# Side-chain swaps in a nanobody against YdgT

A helical tyrosine stood out in this site on YdgT, a transcription modulator from Erwiniaceae, because side chains from both CDR2 and CDR3 of the starting nanobody gathered around its ring. All structures and binding outcomes here were computed, not measured.

Target: MSIHDYLLKFRKVNNLESLEKLFDHLNYTLTEDSEIILMYRAADHRRAELASGGRLFDPGCVPKTLWHYVV

Starting nanobody: QVQLVESGGGLVQAGGSLKVSCAASGRTDSIYLMAWFRQAPGKEREFVSGILRNGRAFYADSVKGRFTISRDNTKNTVSLQMDSLKPEDTAVYYCAAGRRVFYQYTLPEYYLYWGQGTQVTVSS

Predicted structure:
């Protein structure tokens, strides 16, 4: 799957608690490192979107300052 | 809310082995990722190894095949078995913990909790 495909999966949930449950499930079931890395990038992207109050960003367009709000 | 305490550091000759351990206490149910970082004098703190709650482990390239991370979720401990030690492994080893794993999990700023460090010295 692509990073966008994983991002679309994460965009089906609208709060951090639900996102982290989906993340944990994918992290448990995925076995290929290349898929895991794409999933991690998409999860970080969606965490930043939720931190912004739900604003959607294209891949690569998330402001770096948002990453610190989800630690 | 989480306290991390390292133990097991010491002096060892090159080619030897050492095990460092980290005990977590407090609100440990919130910990998803536990990791080891190290810092040699005059250098930046660098990622060594990490382990998720589900047992998935990560290693820096410089330690792959020589170090093994393990985690006991019932005792809330993480251990790093260090084999084939080299003088360049000499550093203070820090235990760190975070509530989630990020793509940039090798960067220290993504970890909420830190121990005080344990010295590992590898003599030639």
């Amino acid at each position: 799957m692509s990073i966008h495909d994983y991002l679309l999966k994460f965009r089906k949930v609208n709060n951090l608690e639900s996102l982290e449950k989906l993340f944990d499930h994918l992290n448990y079931t995925l076995t290929e490192d290349s898929e895991i890395i794409l999933m991690y990038r998409a999860a970080d992207h969606r965490r930043a979107e939720l931190a912004s109050g739900g604003r959607l960003f294209d891949p690569g367009c998330v402001p770096k300052t948002l990453w610190h709000y989800v630690v | 809310q989480v306290q991390l305490v390292e133990s097991g550091g010491g002096l060892v000759q090159a080619g030897g082995s050492l095990k460092v351990s980290c005990a977590a206490s407090g609100r440990t149910d919130s910990i998803y990722l536990m990791a080891w970082f190290r810092q040699a004098p005059g250098k930046e703190r660098e990622f060594v190894s990490g382990i998720l709650r589900n047992g998935r482990a990560f290693y820096a390239d410089s330690v792959k095949g020589r170090f093994t991370i393990s985690r006991d979720n019932t005792k809330n401990t993480v251990s790093l078995q260090m084999d084939s030690l080299k003088p360049e492994d000499t550093a203070v080893y820090y235990c760190a913990a975070g509530r989630r794993v990020f793509y940039q999990y090798t960067l220290p700023e993504y970890y909420l909790y830190w121990g005080q460090g344990t010295q590992v010295t590898v003599s030639s």

Numbering is sequential along each chain and follows no antibody scheme. The tyrosine, target Y40, met binder F58, V101 and Y103. The site also included the target's polar D24 and N27, its aromatic F23, and V70 and V71 at the end of its chain.

Trial 1. On this prediction, L52F would make binding weaker than in the starting design. Binder L52, in CDR2, had only grazed target N27 and Y40, and the variant could not be placed reliably on the target. A rigid phenyl ring may have been too bulky there. The starting design remained the running best.

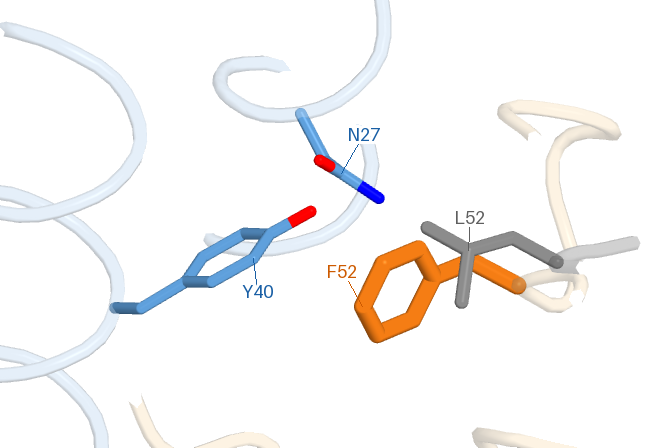
L52F is shown near target N27 and Y40, with the old side chain gray, the new one orange and target residues blue. Throughout, dashed lines are the polar contacts of just the one model drawn; the text counts only contacts that most of the models share.

Trial 2. Bearing E109I, the binder was predicted to hold the target about as strongly as before. Glutamate and isoleucine alike only brushed target V71 from this CDR3 position, suggesting that its charge mattered little. Binder R56 gained a hydrogen bond to target N27 without evident benefit, and the swap was not kept.

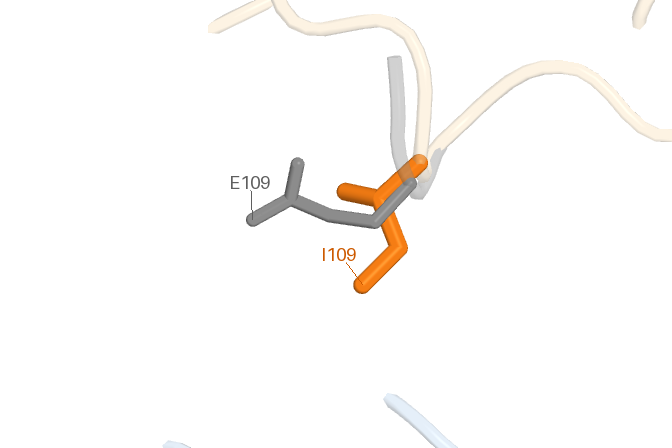
E109I is shown with no target residue close enough to draw.

Trial 3. When R56S was applied, predicted binding went down. Binder R56, in CDR2, had hydrogen-bonded to the backbone of target N27 and L30 and rested against I36. Serine was probably too short to reach these partners. The variant had no dependable pose and was dropped.

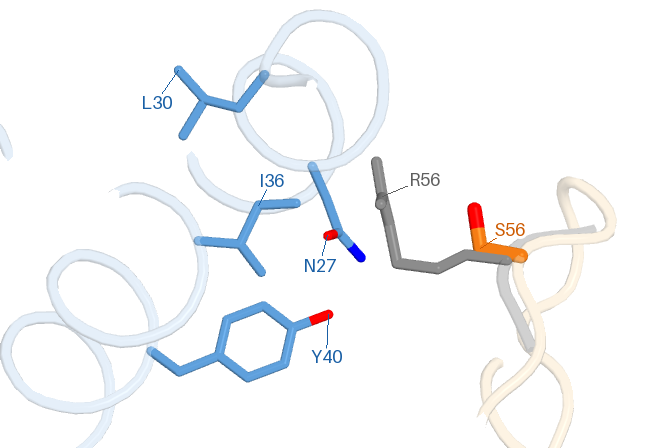
R56S is laid onto the earlier pose beside target N27, L30, I36 and Y40.

Trial 4. As modelled, L33D/L52N/T106S made binding weaker. Binder L33 in CDR1 and T106 in CDR3 had lacked steady target contacts, and L52 had made only light ones. The old contacts therefore did not explain the loss, and the new arrangement was uncertain. All three swaps were discarded.

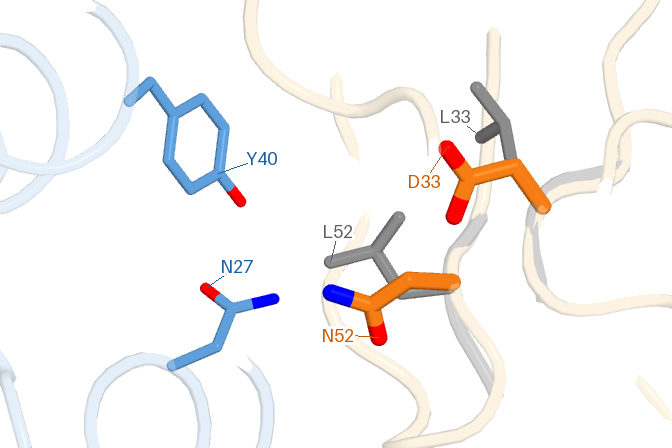
L52N and L33D are laid onto the earlier pose near target N27 and Y40.

Trial 5. Carrying V101W, the nanobody was expected to bind far less strongly. Binder V101, in CDR3, had nestled against target F23 and Y40 while its backbone hydrogen-bonded to target R47. No convincing complex emerged with tryptophan, whose double ring probably overfilled the space. The running best stood.

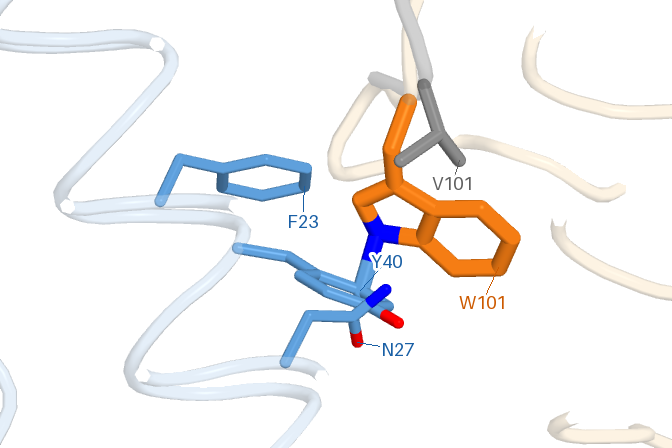
V101W is shown with target F23, N27 and Y40.

Trial 6. With F102V/Y110D applied, computed binding fell sharply. In CDR3, binder F102 had lain against target D44, V70 and V71, and binder Y110 against V71. Replacing these rings with a small side chain and a charged one plausibly uncovered the target's valines, although neither swap could be blamed alone. The variant lacked a reliable pose and was set aside.

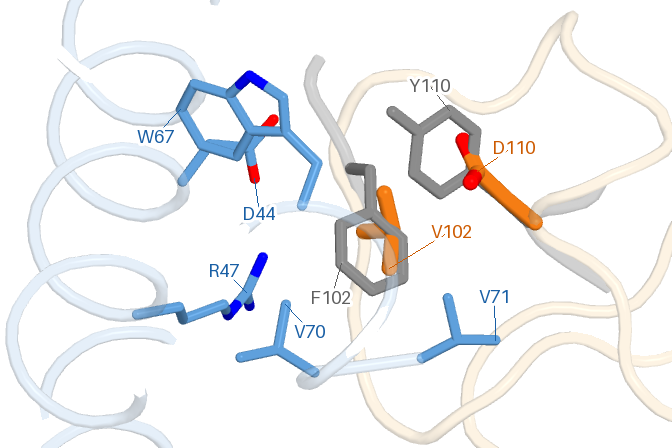
F102V and Y110D are laid onto the earlier pose with target D44, R47, W67, V70 and V71.

Trial 7. The prediction was that V101L would make binding stronger. Leucine preserved the packing against target F23 and Y40 and the backbone bond to R47, and its extra carbon may have filled the space more snugly. The gain came even though binder N54, R56 and Y110 lost their packing against target Y28, I36 and V71, respectively. This became the running best.

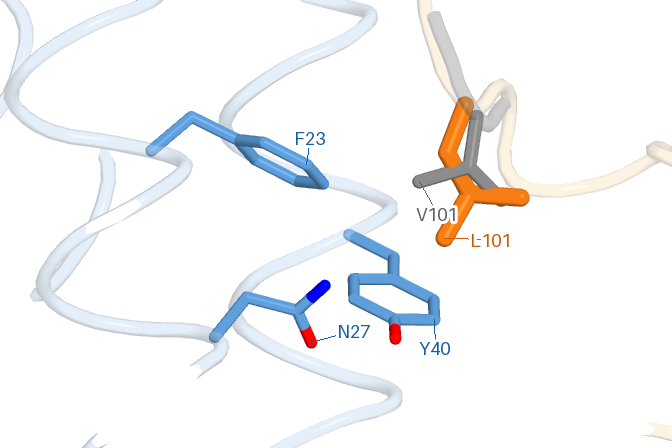
V101L is shown beside target F23, N27 and Y40.

Trial 8. Bearing F58H/L101V, the binder was predicted to bind less strongly. In CDR2, histidine packed against and hydrogen-bonded to target Y40, which F58 had only skimmed in the running best. Valine kept the contacts at 101 and some packing appeared elsewhere, but binder Y32 lost its hydrogen bond to target N27. Giving up leucine could itself explain the decline, so histidine's effect remained unclear. Neither swap was kept.

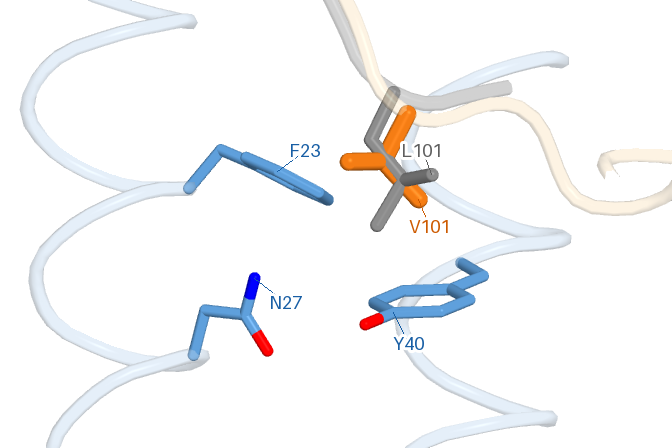
L101V is shown with target F23, N27 and Y40.

Trial 9. When F102I/Y111F was introduced, modelled binding dropped steeply. Binder F102 had covered target D44, V70 and V71, whereas Y111, also in CDR3, had hardly reached V71. Isoleucine is hydrophobic too, but its branched shape may have been a poor substitute for a flat ring. The variant could not be positioned with confidence and was rejected.

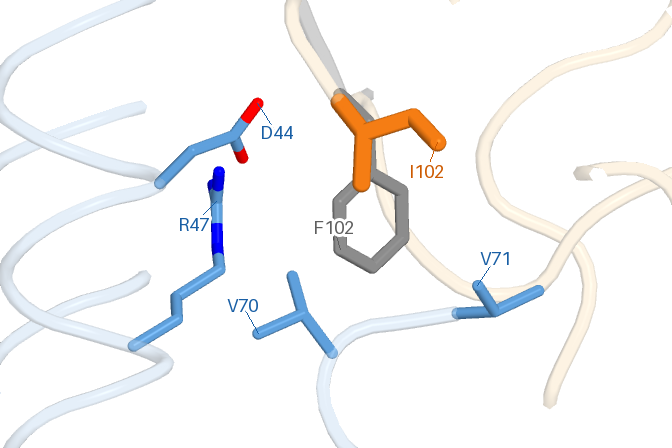
F102I is shown with target D44, R47, V70 and V71.

Trial 10. On this calculation, L112M weakened binding. Binder L112, late in CDR3, had packed against target V71, while methionine made only glancing contact. The flexible, unbranched chain may have fitted that valine less closely, and leucine stayed.

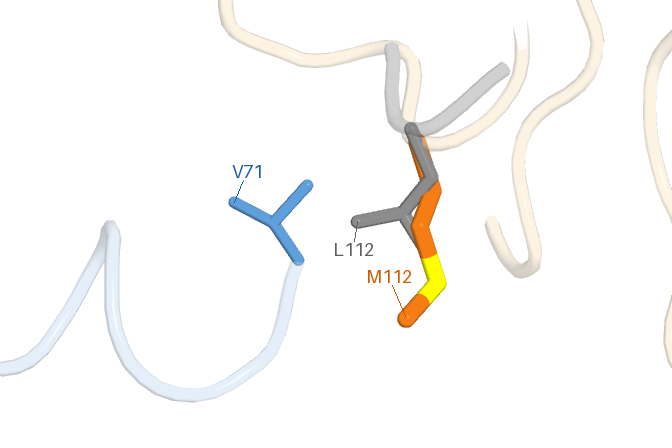
L112M is shown beside target V71.

Trial 11. With L101V/F102P/L112Q, the nanobody had weaker predicted affinity. Valine maintained the contacts at 101, but proline only grazed target D44 and R47, and glutamine made no lasting contact. Binder R99 also lost its hydrogen bond to the backbone of target V71. A looser hold on the target's chain end probably contributed, despite contacts gained in CDR2. The running best was unchanged.

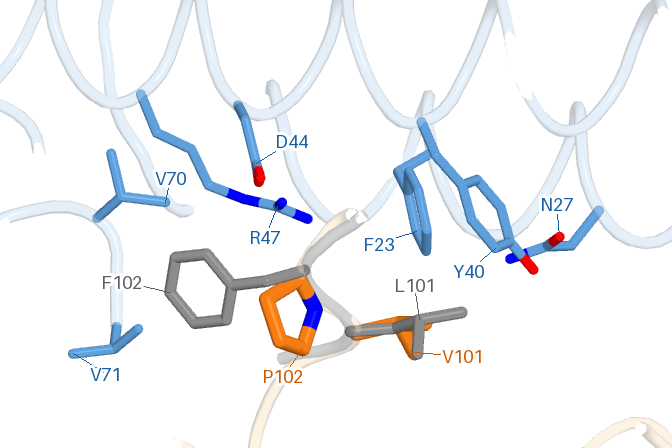
L101V and F102P are shown with target F23, N27, Y40, D44, R47, V70 and V71.

Trial 12. Once L52T/L101V was applied, predicted binding went up, giving a new running best. Threonine touched target N27 as lightly as leucine had, and valine retained the contacts at 101. Nearby, however, binder N54 gained hydrogen bonds to the side chain and backbone of target D24, plus packing against Y28. Because this design differed from the start only by L52T, that swap earned the credit, perhaps because a smaller side chain let CDR2 settle differently.

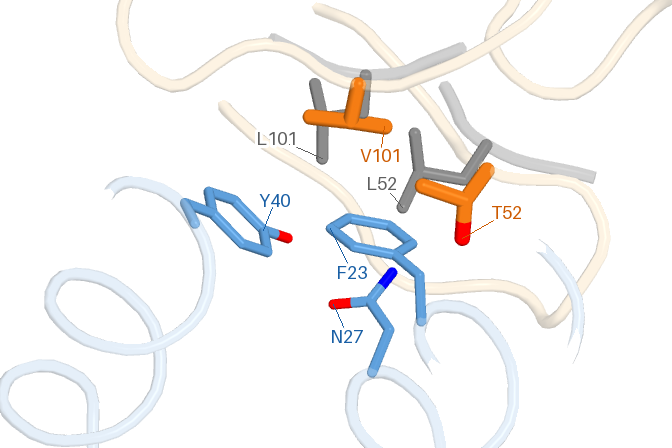
L101V and L52T are shown with target F23, N27 and Y40.

Trial 13. By this prediction, F102P alone made binding weaker. The ring's packing against target D44, V70 and V71 gave way to faint contact with D44 and R47. Binder R100 gained packing against target V71, but apparently could not replace the broad aromatic surface. Phenylalanine was retained.

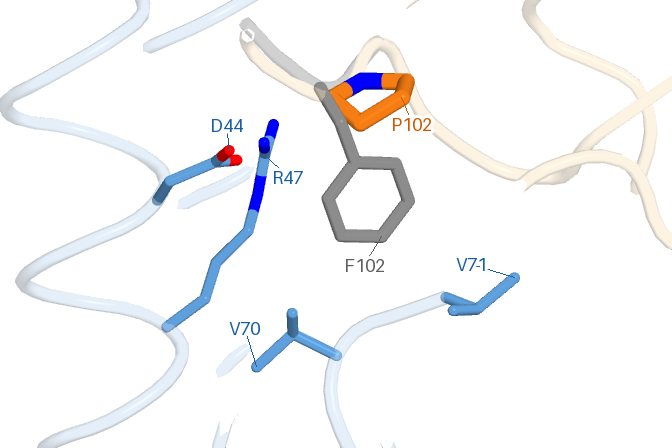
F102P is shown beside target D44, R47, V70 and V71.

Trial 14. Carrying N54L/Y105Q, the binder was computed to bind far less strongly. Leucine's side chain could not supply the hydrogen bonding of binder N54 to target D24, and glutamine lacked the ring that binder Y105, in CDR3, had rested on target Y40. Either loss could have mattered. No trustworthy pose was found, and the pair was dropped.

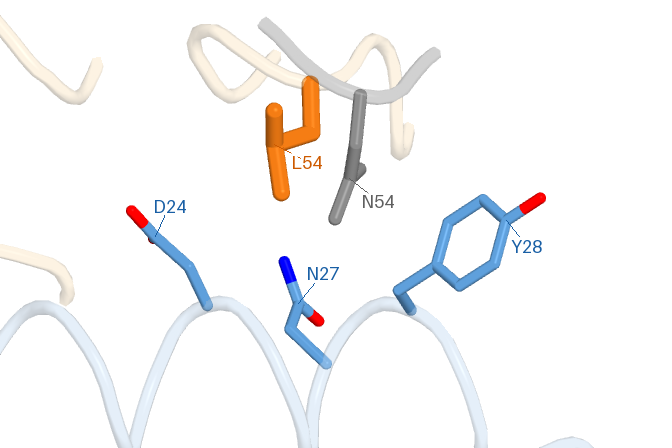
N54L is shown with target D24, N27 and Y28.

Trial 15. When Y32F/R100F was made, expected binding fell a long way. In CDR1, binder Y32 lost the hydroxyl suited to its hydrogen bonds with target D24 and N27. In CDR3, binder R100 had formed a salt bridge with target E20 and a hydrogen bond to the backbone of V70. Removing its charge from beside target R47 might have eased repulsion, but any relief was apparently outweighed. The variant had no clear placement and was discarded, leaving the two effects unseparated.

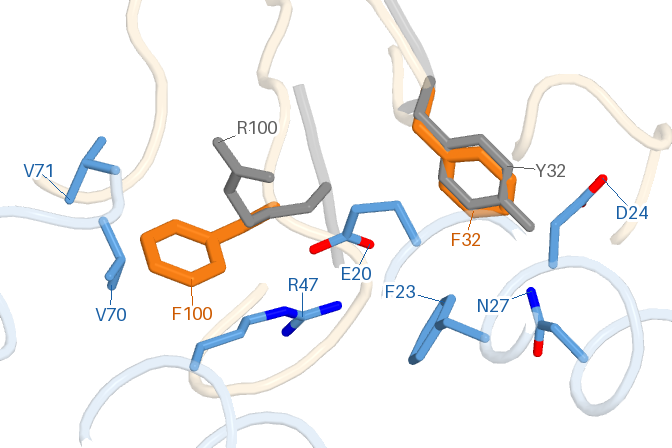
R100F and Y32F are laid onto the earlier pose with target E20, F23, D24, N27, R47, V70 and V71.

Trial 16. As predicted here, Y111F made essentially no difference to binding. Tyrosine's marginal contact with target V71 disappeared at little cost. Although the background differed, this pointed to F102I as the likelier cause of the large loss in trial 9. The swap was not carried forward.

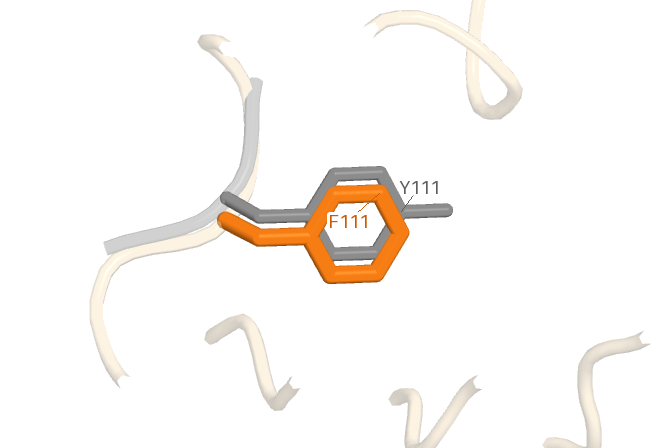
Y111F is shown with no target residue near enough to include.

Trial 17. Bearing T52D/G98A/Y105F, the nanobody was predicted to bind more strongly and became the running best. Aspartate at 52 turned a light touch on target N27 into a hydrogen bond. In CDR3, A98 had no steady contact, like the glycine before it, and F105 met target Y40 more lightly than tyrosine had. Binder N54 lost its bond to the backbone of target D24, and binder L112 its packing against target V71. Pairing a carboxylate with asparagine's amide was a plausible source of the gain, but no variant isolated it.

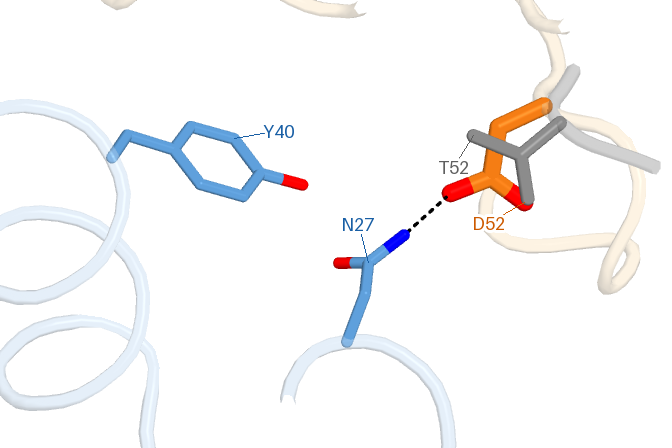
T52D is shown with target N27 and Y40.

Trial 18. With R53Q/R99K applied, modelled binding went down. In CDR2, glutamine gained a hydrogen bond to target D24 where arginine had made no stable contact. In CDR3, lysine lost the bond from binder R99 to the backbone of target V71, perhaps lacking the reach of arginine's forked tip. That loss may have outweighed the new bond, though the swaps were only tested together. Neither was kept.

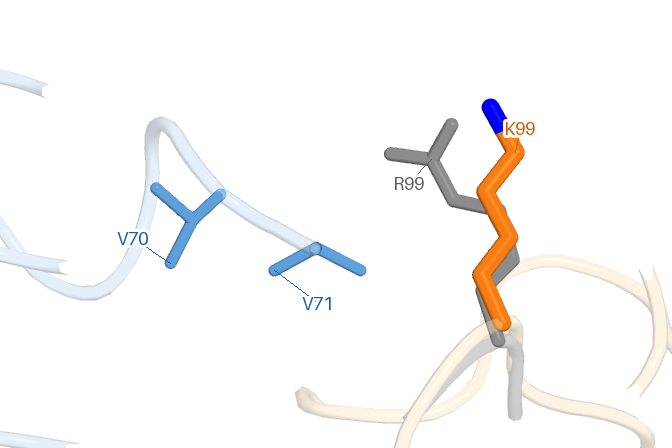
R99K is shown beside target V70 and V71.

The best design overall came from trial 17. It carried L52D/G98A/Y105F relative to the start and was predicted to bind far more strongly, with a confidently modelled interface.

Final nanobody: QVQLVESGGGLVQAGGSLKVSCAASGRTDSIYLMAWFRQAPGKEREFVSGIDRNGRAFYADSVKGRFTISRDNTKNTVSLQMDSLKPEDTAVYYCAAARRVFYQFTLPEYYLYWGQGTQVTVSS

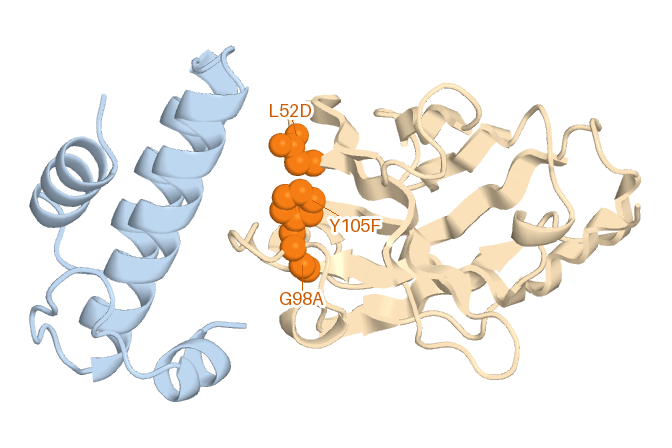
The whole final complex is shown with the target pale blue, the binder pale orange and side chains that differ from the start as orange spheres.

Against this target, the predictions favored a hydrophobic CDR3 core of the proper shape. Binder position 101 suited valine or leucine against target F23 and Y40, and position 102 suited phenylalanine across target D44, V70 and V71. Binder Y103, never varied, lay against target I37, Y40 and R41, while binder F58 added another ring at Y40. Beside this core, arginines at binder 99 and 100 reached the backbone at the target's chain end, with R100 also pairing with target E20.

Around target D24 and N27, the predictions favored hydrogen-bonding binder side chains: tyrosine at 32, asparagine at 54, a long arginine at 56, and a compact threonine or aspartate at 52. Support for Y32, D52, N54, R99 and R100 rested on contacts and combined swaps, so it was less direct. The changes to avoid were bulky rings at 52 or 101, a short side chain at 56, loss of the ring at 102, and combinations that stripped polar groups from 32, 54 or 100.